User: Which surface does this nanobody cover on its target, phosphatidylinositol-4-phosphate 5-kinase from Actinomycetes?

Target: MTTMRVEYDDVETEDDLRVTHQGKPFTGEVVERAPGGQVVALTTYFEGMEDGPAAEWYPTGERKAEGAVSYGTAIGVHQTWHRNGTLATHDEFDPKGKLLVRRRWDENGAVLEDRTHHG

Starting nanobody: QLQLVESGGGLVQPGGSLRLSCEASGSISSIKDMAWYRQAPGKQRELVAWILIDDSRVYADSVKGRFTISRDNAKNTVYLQMNSLRPEDTAIYYCAADVVIRGLIYQHWGKGTPVTVSS

Co-folded model of the target and the binder:
């Protein structure tokens, strides 16, 4: 299965926030690049709606954020990392987008927030 | 695009009450959860109260029974009713919202509203 990948500058965002490419609702990956060509953002769309994996990287190539959405709703595990590569946040969402777990750490690994929400 | 504007802070005597407001405008459809945090001088910012997408509410232990978070969806406004105020509640209070942007979770912050509790 071939996933279409296009550049951010080649898509349009409509008034209703749907994303189009060459006038059609877009399905595939949209990438954004730093001036040196390094991919810094990737967003997945299905028929113009954010749906599937998403990620960000620092301009030097280290991971910055990863997660996924279902029609714009955050689901599953979302994580971010500090510039030095240590985990900064860990969020867990249920299938309806309810935040169940939030953990945060500073750059040295000290806990800043640690909560579990009971339904 | 999303803006959060806090109001209602001020100077109050111990035992007094204040009601903080946070009005959201702009891209409000991307908002998932909203929260109040506070930061006293020289301290880390800490969660005070949290209202989730399903209206579940979570409070820091230090404010349980004294503070109440609530929401008026018609006005796109979240409130923090603060009763039985103590000098240790002195801080800048920040409204925050979790949003989904390009498939990832970001936290947006207001500029804060100061609360001073002193004799």
């Amino acid at each position: 299965m071939t996933t279409m990948r296009v550049e951010y500058d080649d898509v349009e965002t409509e008034d209703d926030l749907r994303v189009t490419h060459q006038g059609k609702p877009f399905t595939g990956e949209v990438v954004e690049r730093a001036p040196g060509g390094q991919v810094v953002a990737l967003t997945t769309y299905f028929e113009g709606m954010e749906d599937g994996p998403a990620a960000e990287w620092y301009p030097t190539g280290e991971r910055k954020a990863e997660g996924a959405v279902s029609y714009g709703t955050a689901i599953g595990v979302h994580q971010t990392w500090h510039r030095n590569g240590t985990l900064a946040t860990h969020d867990e969402f249920d299938p309806k987008g309810k935040l169940l777990v939030r953990r945060r750490w500073d750059e040295n690994g000290a806990v800043l927030e640690d909560r579990t929400h009971h339904g | 695009q999303l803006q959060l504007v806090e109001s209602g802070g001020g100077l109050v005597q111990p035992g007094g009450s204040l009601r903080l407001s946070c009005e959201a405008s702009g891209s409000i459809s991307s908002i998932k959860d909203m929260a109040w945090y506070r930061q006293a001088p020289g301290k880390q910012r800490e969660l005070v109260a949290w209202i989730l997408i399903d209206d579940s509410r979570v409070y820091a232990d230090s404010v349980k029974g004294r503070f109440t978070i609530s929401r008026d969806n018609a006005k796109n406004t979240v409130y923090l009713q603060m009763n039985s105020l103590r000098p240790e509640d002195t801080a800048i209070y920040y409204c925050a919202a979790d949003v989904v942007i390009r498939g990832l979770i970001y936290q947006h912050w207001g500029k804060g509203t100061p609360v001073t509790v002193s004799s």

Model: It covers a stretch of β-strands and adjoining loops, with both hydrophobic and charged side chains. All structures and binding changes here are computed predictions, not measurements. Numbering is sequential along each chain, not by an antibody scheme.

User: What does the first step, S56N/R102L, do to the binder?

Model: Ser56 in CDR2 hydrogen-bonds to target His117, while Arg102 in CDR3 contacts target Thr43 and Glu50 and forms a salt bridge with Glu56. The modelled interaction gets weaker, so the start remains the running best. The His117 bond and the salt bridge both disappear, and either loss could matter.

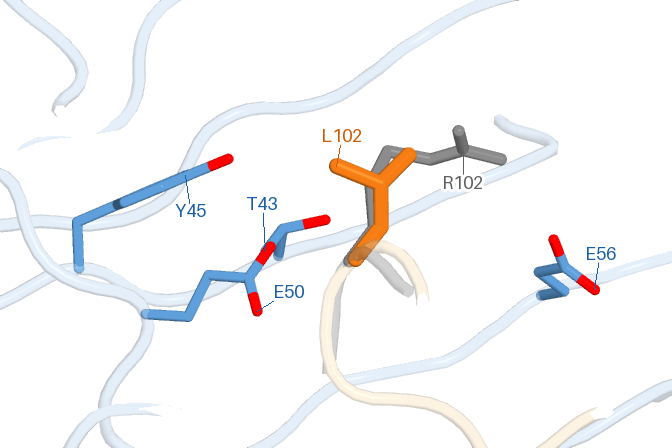
R102L near target Thr43, Glu50 and Glu56, with the old side chain gray, the new orange and target residues blue. Each close-up shows one of several predicted models, with close polar atoms joined by dashes; the discussion ignores those that don't recur across predictions.

User: And D98F/R102S?

Model: Besides replacing binder Arg102, this removes CDR3's Asp98, which pairs with the target's own Arg102. The modelled interaction becomes far weaker. No reliable pose emerges; losing both salt bridges may contribute, but neither mutation is isolated.

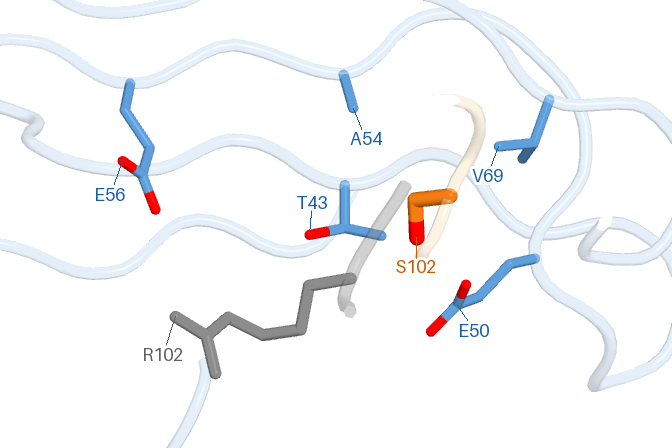
R102S overlaid on the earlier pose, near target Thr43, Glu50 and Glu56.

User: What about Y106S?

Model: Tyr106 in CDR3 hydrogen-bonds to target Glu56. Serine strengthens the modelled interaction and joins the running best. It makes no lasting target contact, so the contacts do not explain the gain.

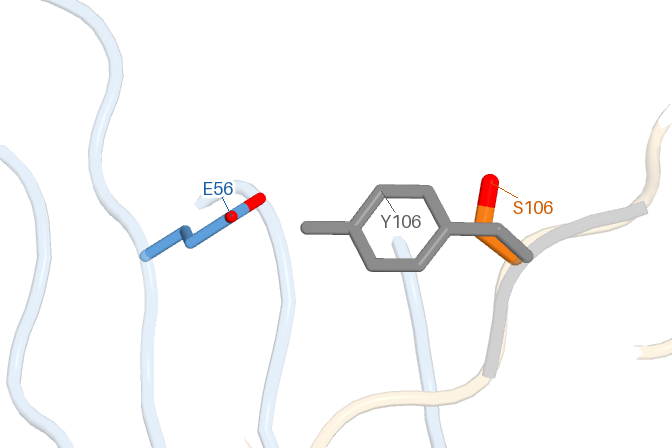
Y106S beside target Glu56.

User: What does V100L do?

Model: Valine here in CDR3 only grazes target Glu50, Val69, Gly72 and Ala74. The modelled interaction is about the same, so valine stays. Leucine rests against target Val69, but contacts lost elsewhere may offset that.

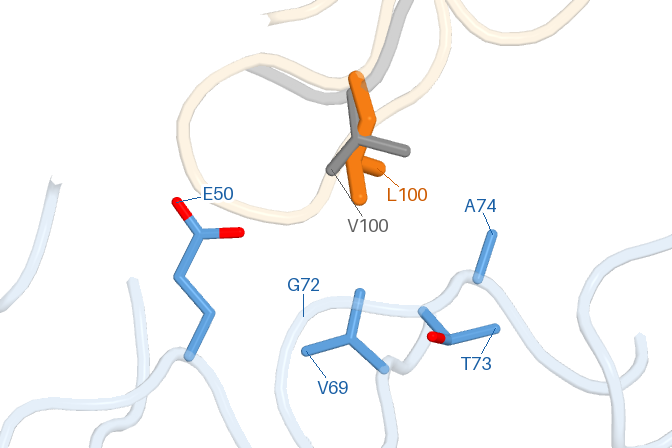
V100L near target Val69, Gly72 and Ala74.

User: And G103M?

Model: The backbone of Gly103 in CDR3 hydrogen-bonds to target Glu50. Methionine leaves the modelled interaction much weaker. The binder cannot be placed with confidence, perhaps because the loop needs glycine's small size or flexibility.

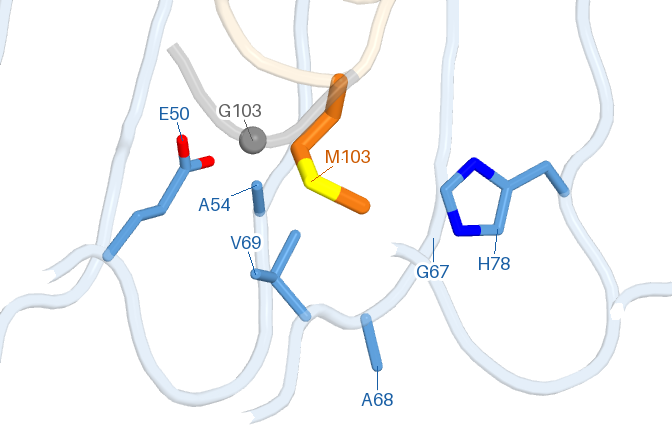
G103M near target Glu50, Ala54 and Val69.

User: How does L104R fare?

Model: Leu104 in CDR3 lies across target Ala54, Ala55, Glu56, Ala65 and Glu66. The modelled interaction weakens sharply. Arginine forms a salt bridge with target Glu56 but loses the other contacts, suggesting that this alanine-rich patch prefers hydrophobic cover.

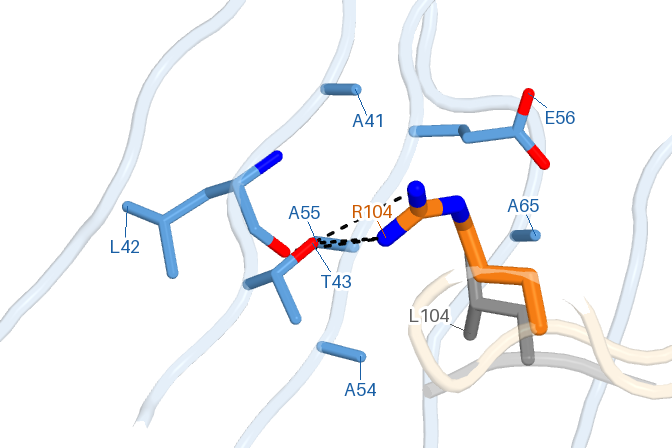
L104R near target Ala54, Glu56 and Ala65.

User: And Q107W?

Model: Gln107 in CDR3 hydrogen-bonds to target Arg104. This step makes the modelled interaction far weaker. With no dependable pose, poor accommodation of the bulky ring is only a guess.

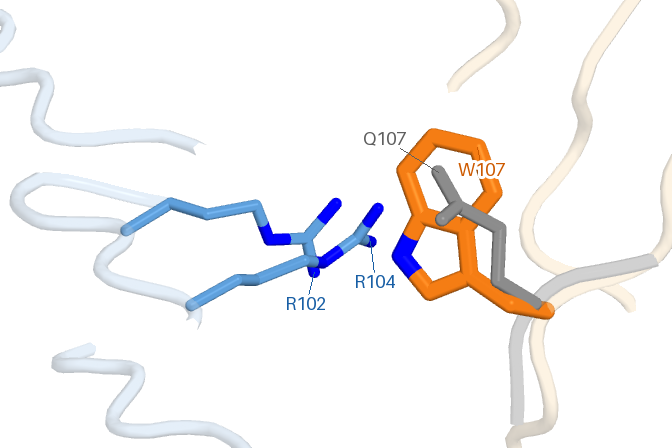
Q107W overlaid on the earlier pose, near target Arg102 and Arg104.

User: What happens with L52D/V100L?

Model: Leu52 in CDR2 leans on target Lys98, and binder Val100 skims the surface around target Val69. The modelled interaction gets stronger, and both mutations are kept. Asp52 forms a salt bridge with target Lys98, which also gains a hydrogen bond from binder Ser56. Leu100 meets target Val69, Thr73 and Ala74. Since V100L alone changes little, the new charge pair probably matters, alone or together with the leucine.

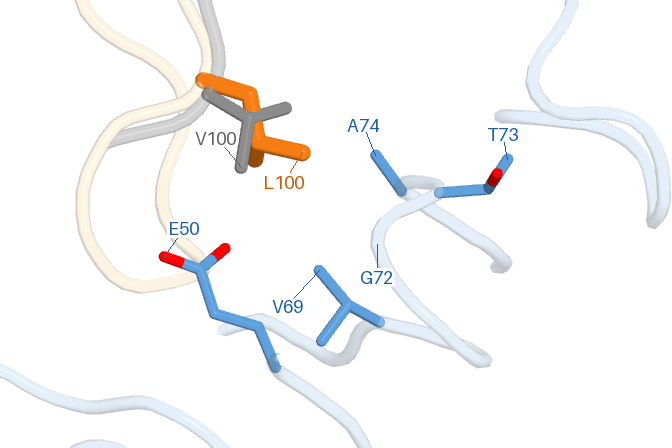
V100L near target Val69, Thr73 and Ala74.

User: What about R102H?

Model: Binder Arg102 now pairs with target Glu32, touches Thr43 and bonds through its backbone to Glu50. The modelled interaction holds steady, and arginine stays. Histidine keeps the latter two contacts, so the salt bridge seems dispensable here.

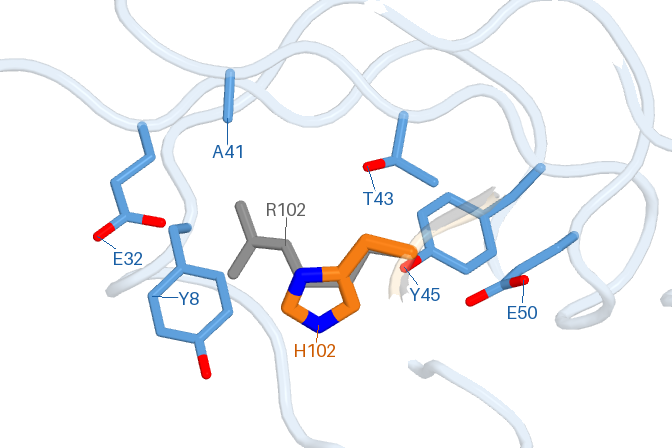
R102H near target Glu32, Thr43 and Glu50.

User: And L100D/I105L?

Model: In CDR3, Leu100 covers target Val69, Thr73 and Ala74, while Ile105 sits against target His78 and Phe93. A much weaker modelled interaction results. Asp100 puts negative charge near target Glu50, and Leu105 retains only target Phe93. Repulsion and lost packing may both contribute.

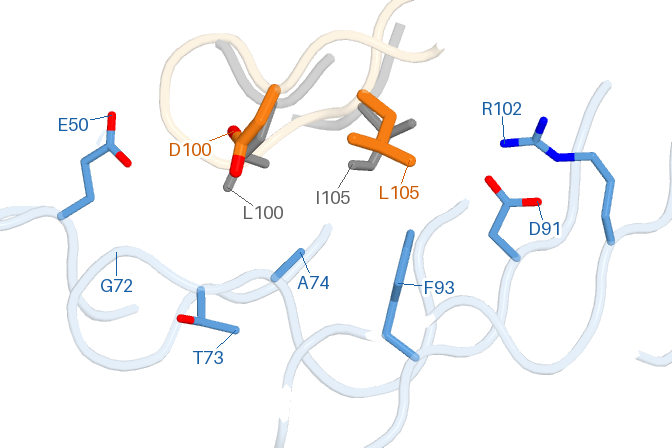
L100D/I105L near target Glu50, Ala74 and Phe93.

User: How about R102F?

Model: Again the binder's arginine starts out contacting target Glu32, Thr43 and Glu50. The modelled interaction hardly moves, leaving the running best unchanged. Phenylalanine preserves the backbone bond to target Glu50, which may explain why quite different side chains are tolerated.

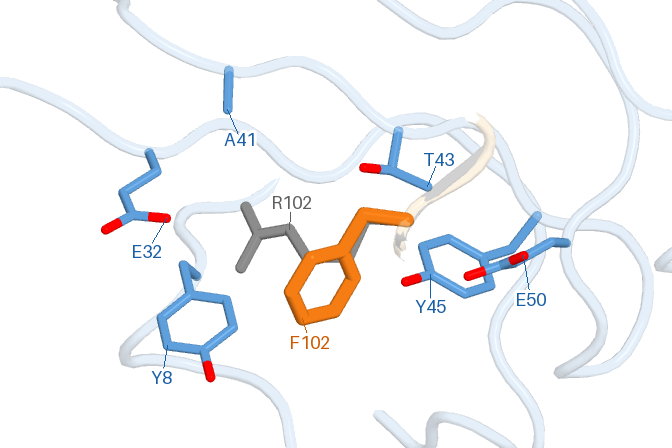
R102F near target Glu32, Thr43 and Glu50.

User: And L100I?

Model: Binder Leu100 touches target Val69, Thr73 and Ala74. Its isomer gives a similar modelled interaction and is not kept. Isoleucine packs only against target Ala74, suggesting that the exact hydrophobic shape matters little.

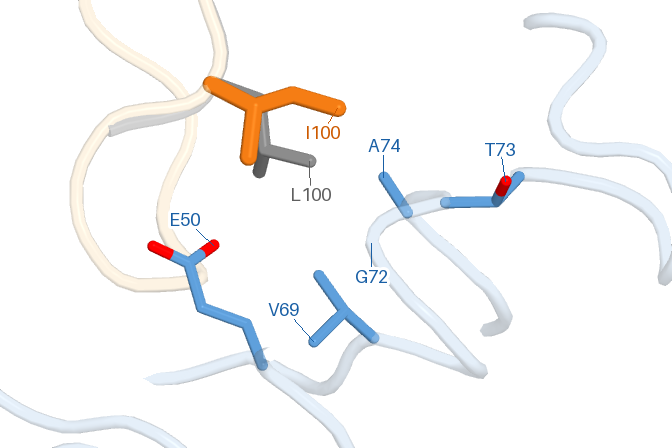
L100I near target Val69, Thr73 and Ala74.

User: What does W50Q do?

Model: Trp50 in CDR2 rests on target Leu99 and His117. The modelled interaction is essentially unchanged, so tryptophan remains. Glutamine hydrogen-bonds to target Arg115, possibly compensating for the lost packing.

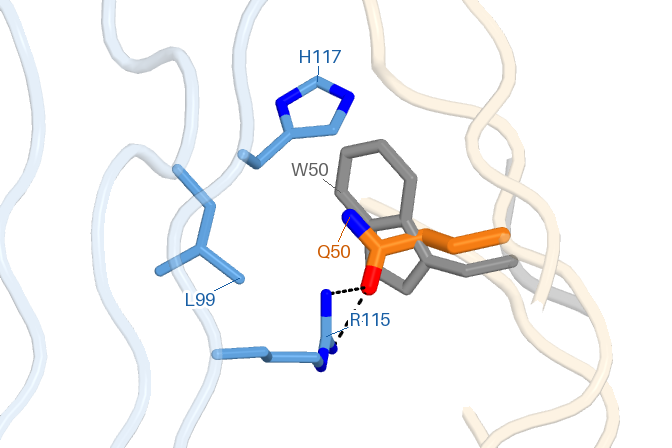
W50Q near target Leu99, Arg115 and His117.

User: And V58Q?

Model: Val58 in CDR2 lies against target His117. The modelled interaction stays level, and valine is retained. Glutamine adds hydrogen bonds to target Arg115, His117 and the Thr116 backbone, which perhaps only repay the cost of shedding water.

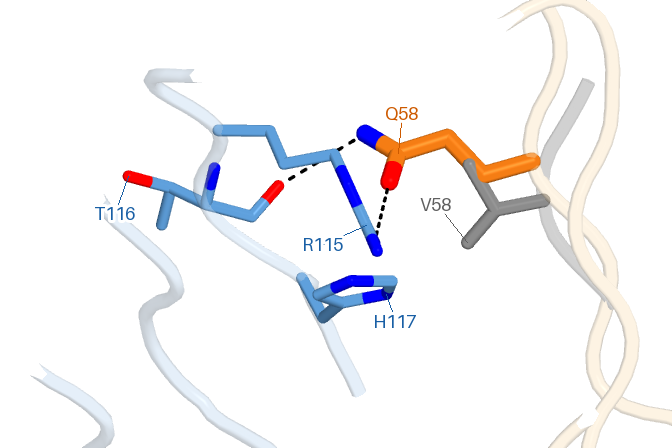
V58Q near target Arg115, Thr116 and His117.

User: What about S106Y?

Model: This reverses the earlier CDR3 mutation, replacing a serine that has no stable target contact. The modelled interaction gets stronger, so tyrosine rejoins the running best. Its hydrogen bond to target Glu56 returns, and binder Lys32 gains contacts with target Phe93 and Gly97. The opposite results suggest that the preference depends on binder positions 52 and 100, which have changed in between.

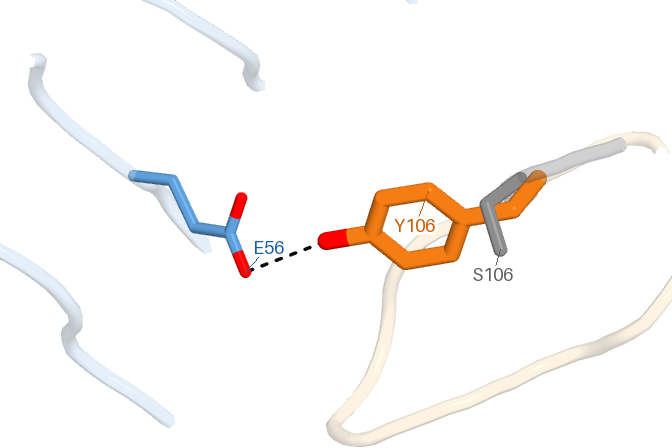
S106Y beside target Glu56.

User: And K32Q/I105W?

Model: Lys32 in CDR1 touches target Phe93 and bonds to the Gly97 backbone; binder Ile105 contacts target Ala74, His78 and Phe93. Together the mutations weaken the modelled interaction. Tryptophan keeps isoleucine's partners, but glutamine disengages, and binder Arg102 loses target Thr43 and Glu50. Either the missing lysine or a loop displaced by tryptophan could be responsible.

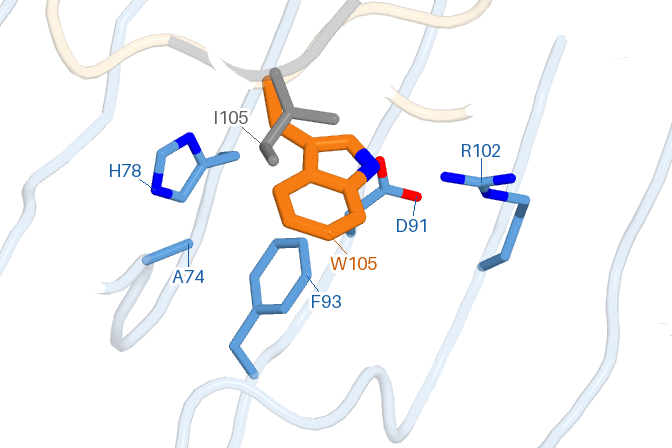
I105W near target Ala74, His78 and Phe93.

User: How does I105P fare?

Model: Binder Ile105 again starts against target Ala74, His78 and Phe93. The modelled interaction gets far weaker. Proline loses target Ala74, and binder Arg102 loses its backbone bond to target Glu50, possibly because the rigid ring distorts CDR3.

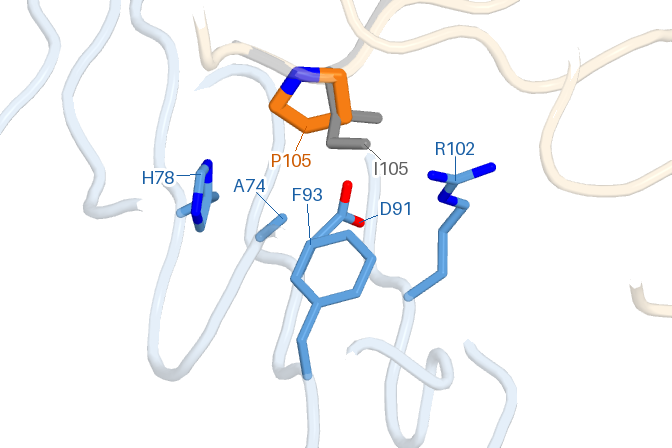
I105P near target Ala74, His78 and Phe93.

User: Which design is best overall?

Model: The running best after S106Y, which differs from the start only by L52D/V100L. Its modelled interaction is far stronger than the start's, and its interface is confidently predicted.

Final nanobody: QLQLVESGGGLVQPGGSLRLSCEASGSISSIKDMAWYRQAPGKQRELVAWIDIDDSRVYADSVKGRFTISRDNAKNTVYLQMNSLRPEDTAIYYCAADVLIRGLIYQHWGKGTPVTVSS

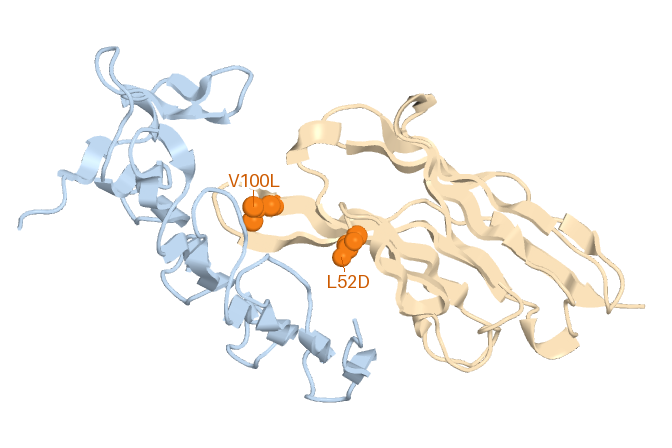
The final complex, with the target pale blue, the binder pale orange and side chains differing from the start as orange spheres.

User: What does this target want from a binder?

Model: The predictions favor a CDR3 with Gly103 bonded to target Glu50, hydrophobic Leu104 on the target's alanine-rich strands, and Ile105 against target His78 and Phe93. Around these, they favor acidic side chains facing basic ones: binder Asp52 and Asp54 at target Lys98, and binder Asp98 at target Arg102. In this setting, binder Tyr106 is preferred over serine.

Binder positions 50 and 58 tolerate glutamine, 100 takes leucine or isoleucine, and 102 accepts histidine or phenylalanine. The predictions argue against methionine at 103, arginine at 104, proline at 105 and tryptophan at 107. Less certainly, since the evidence comes from paired mutations, they disfavor negative charge at 100 and removing binder Lys32 or Asp98.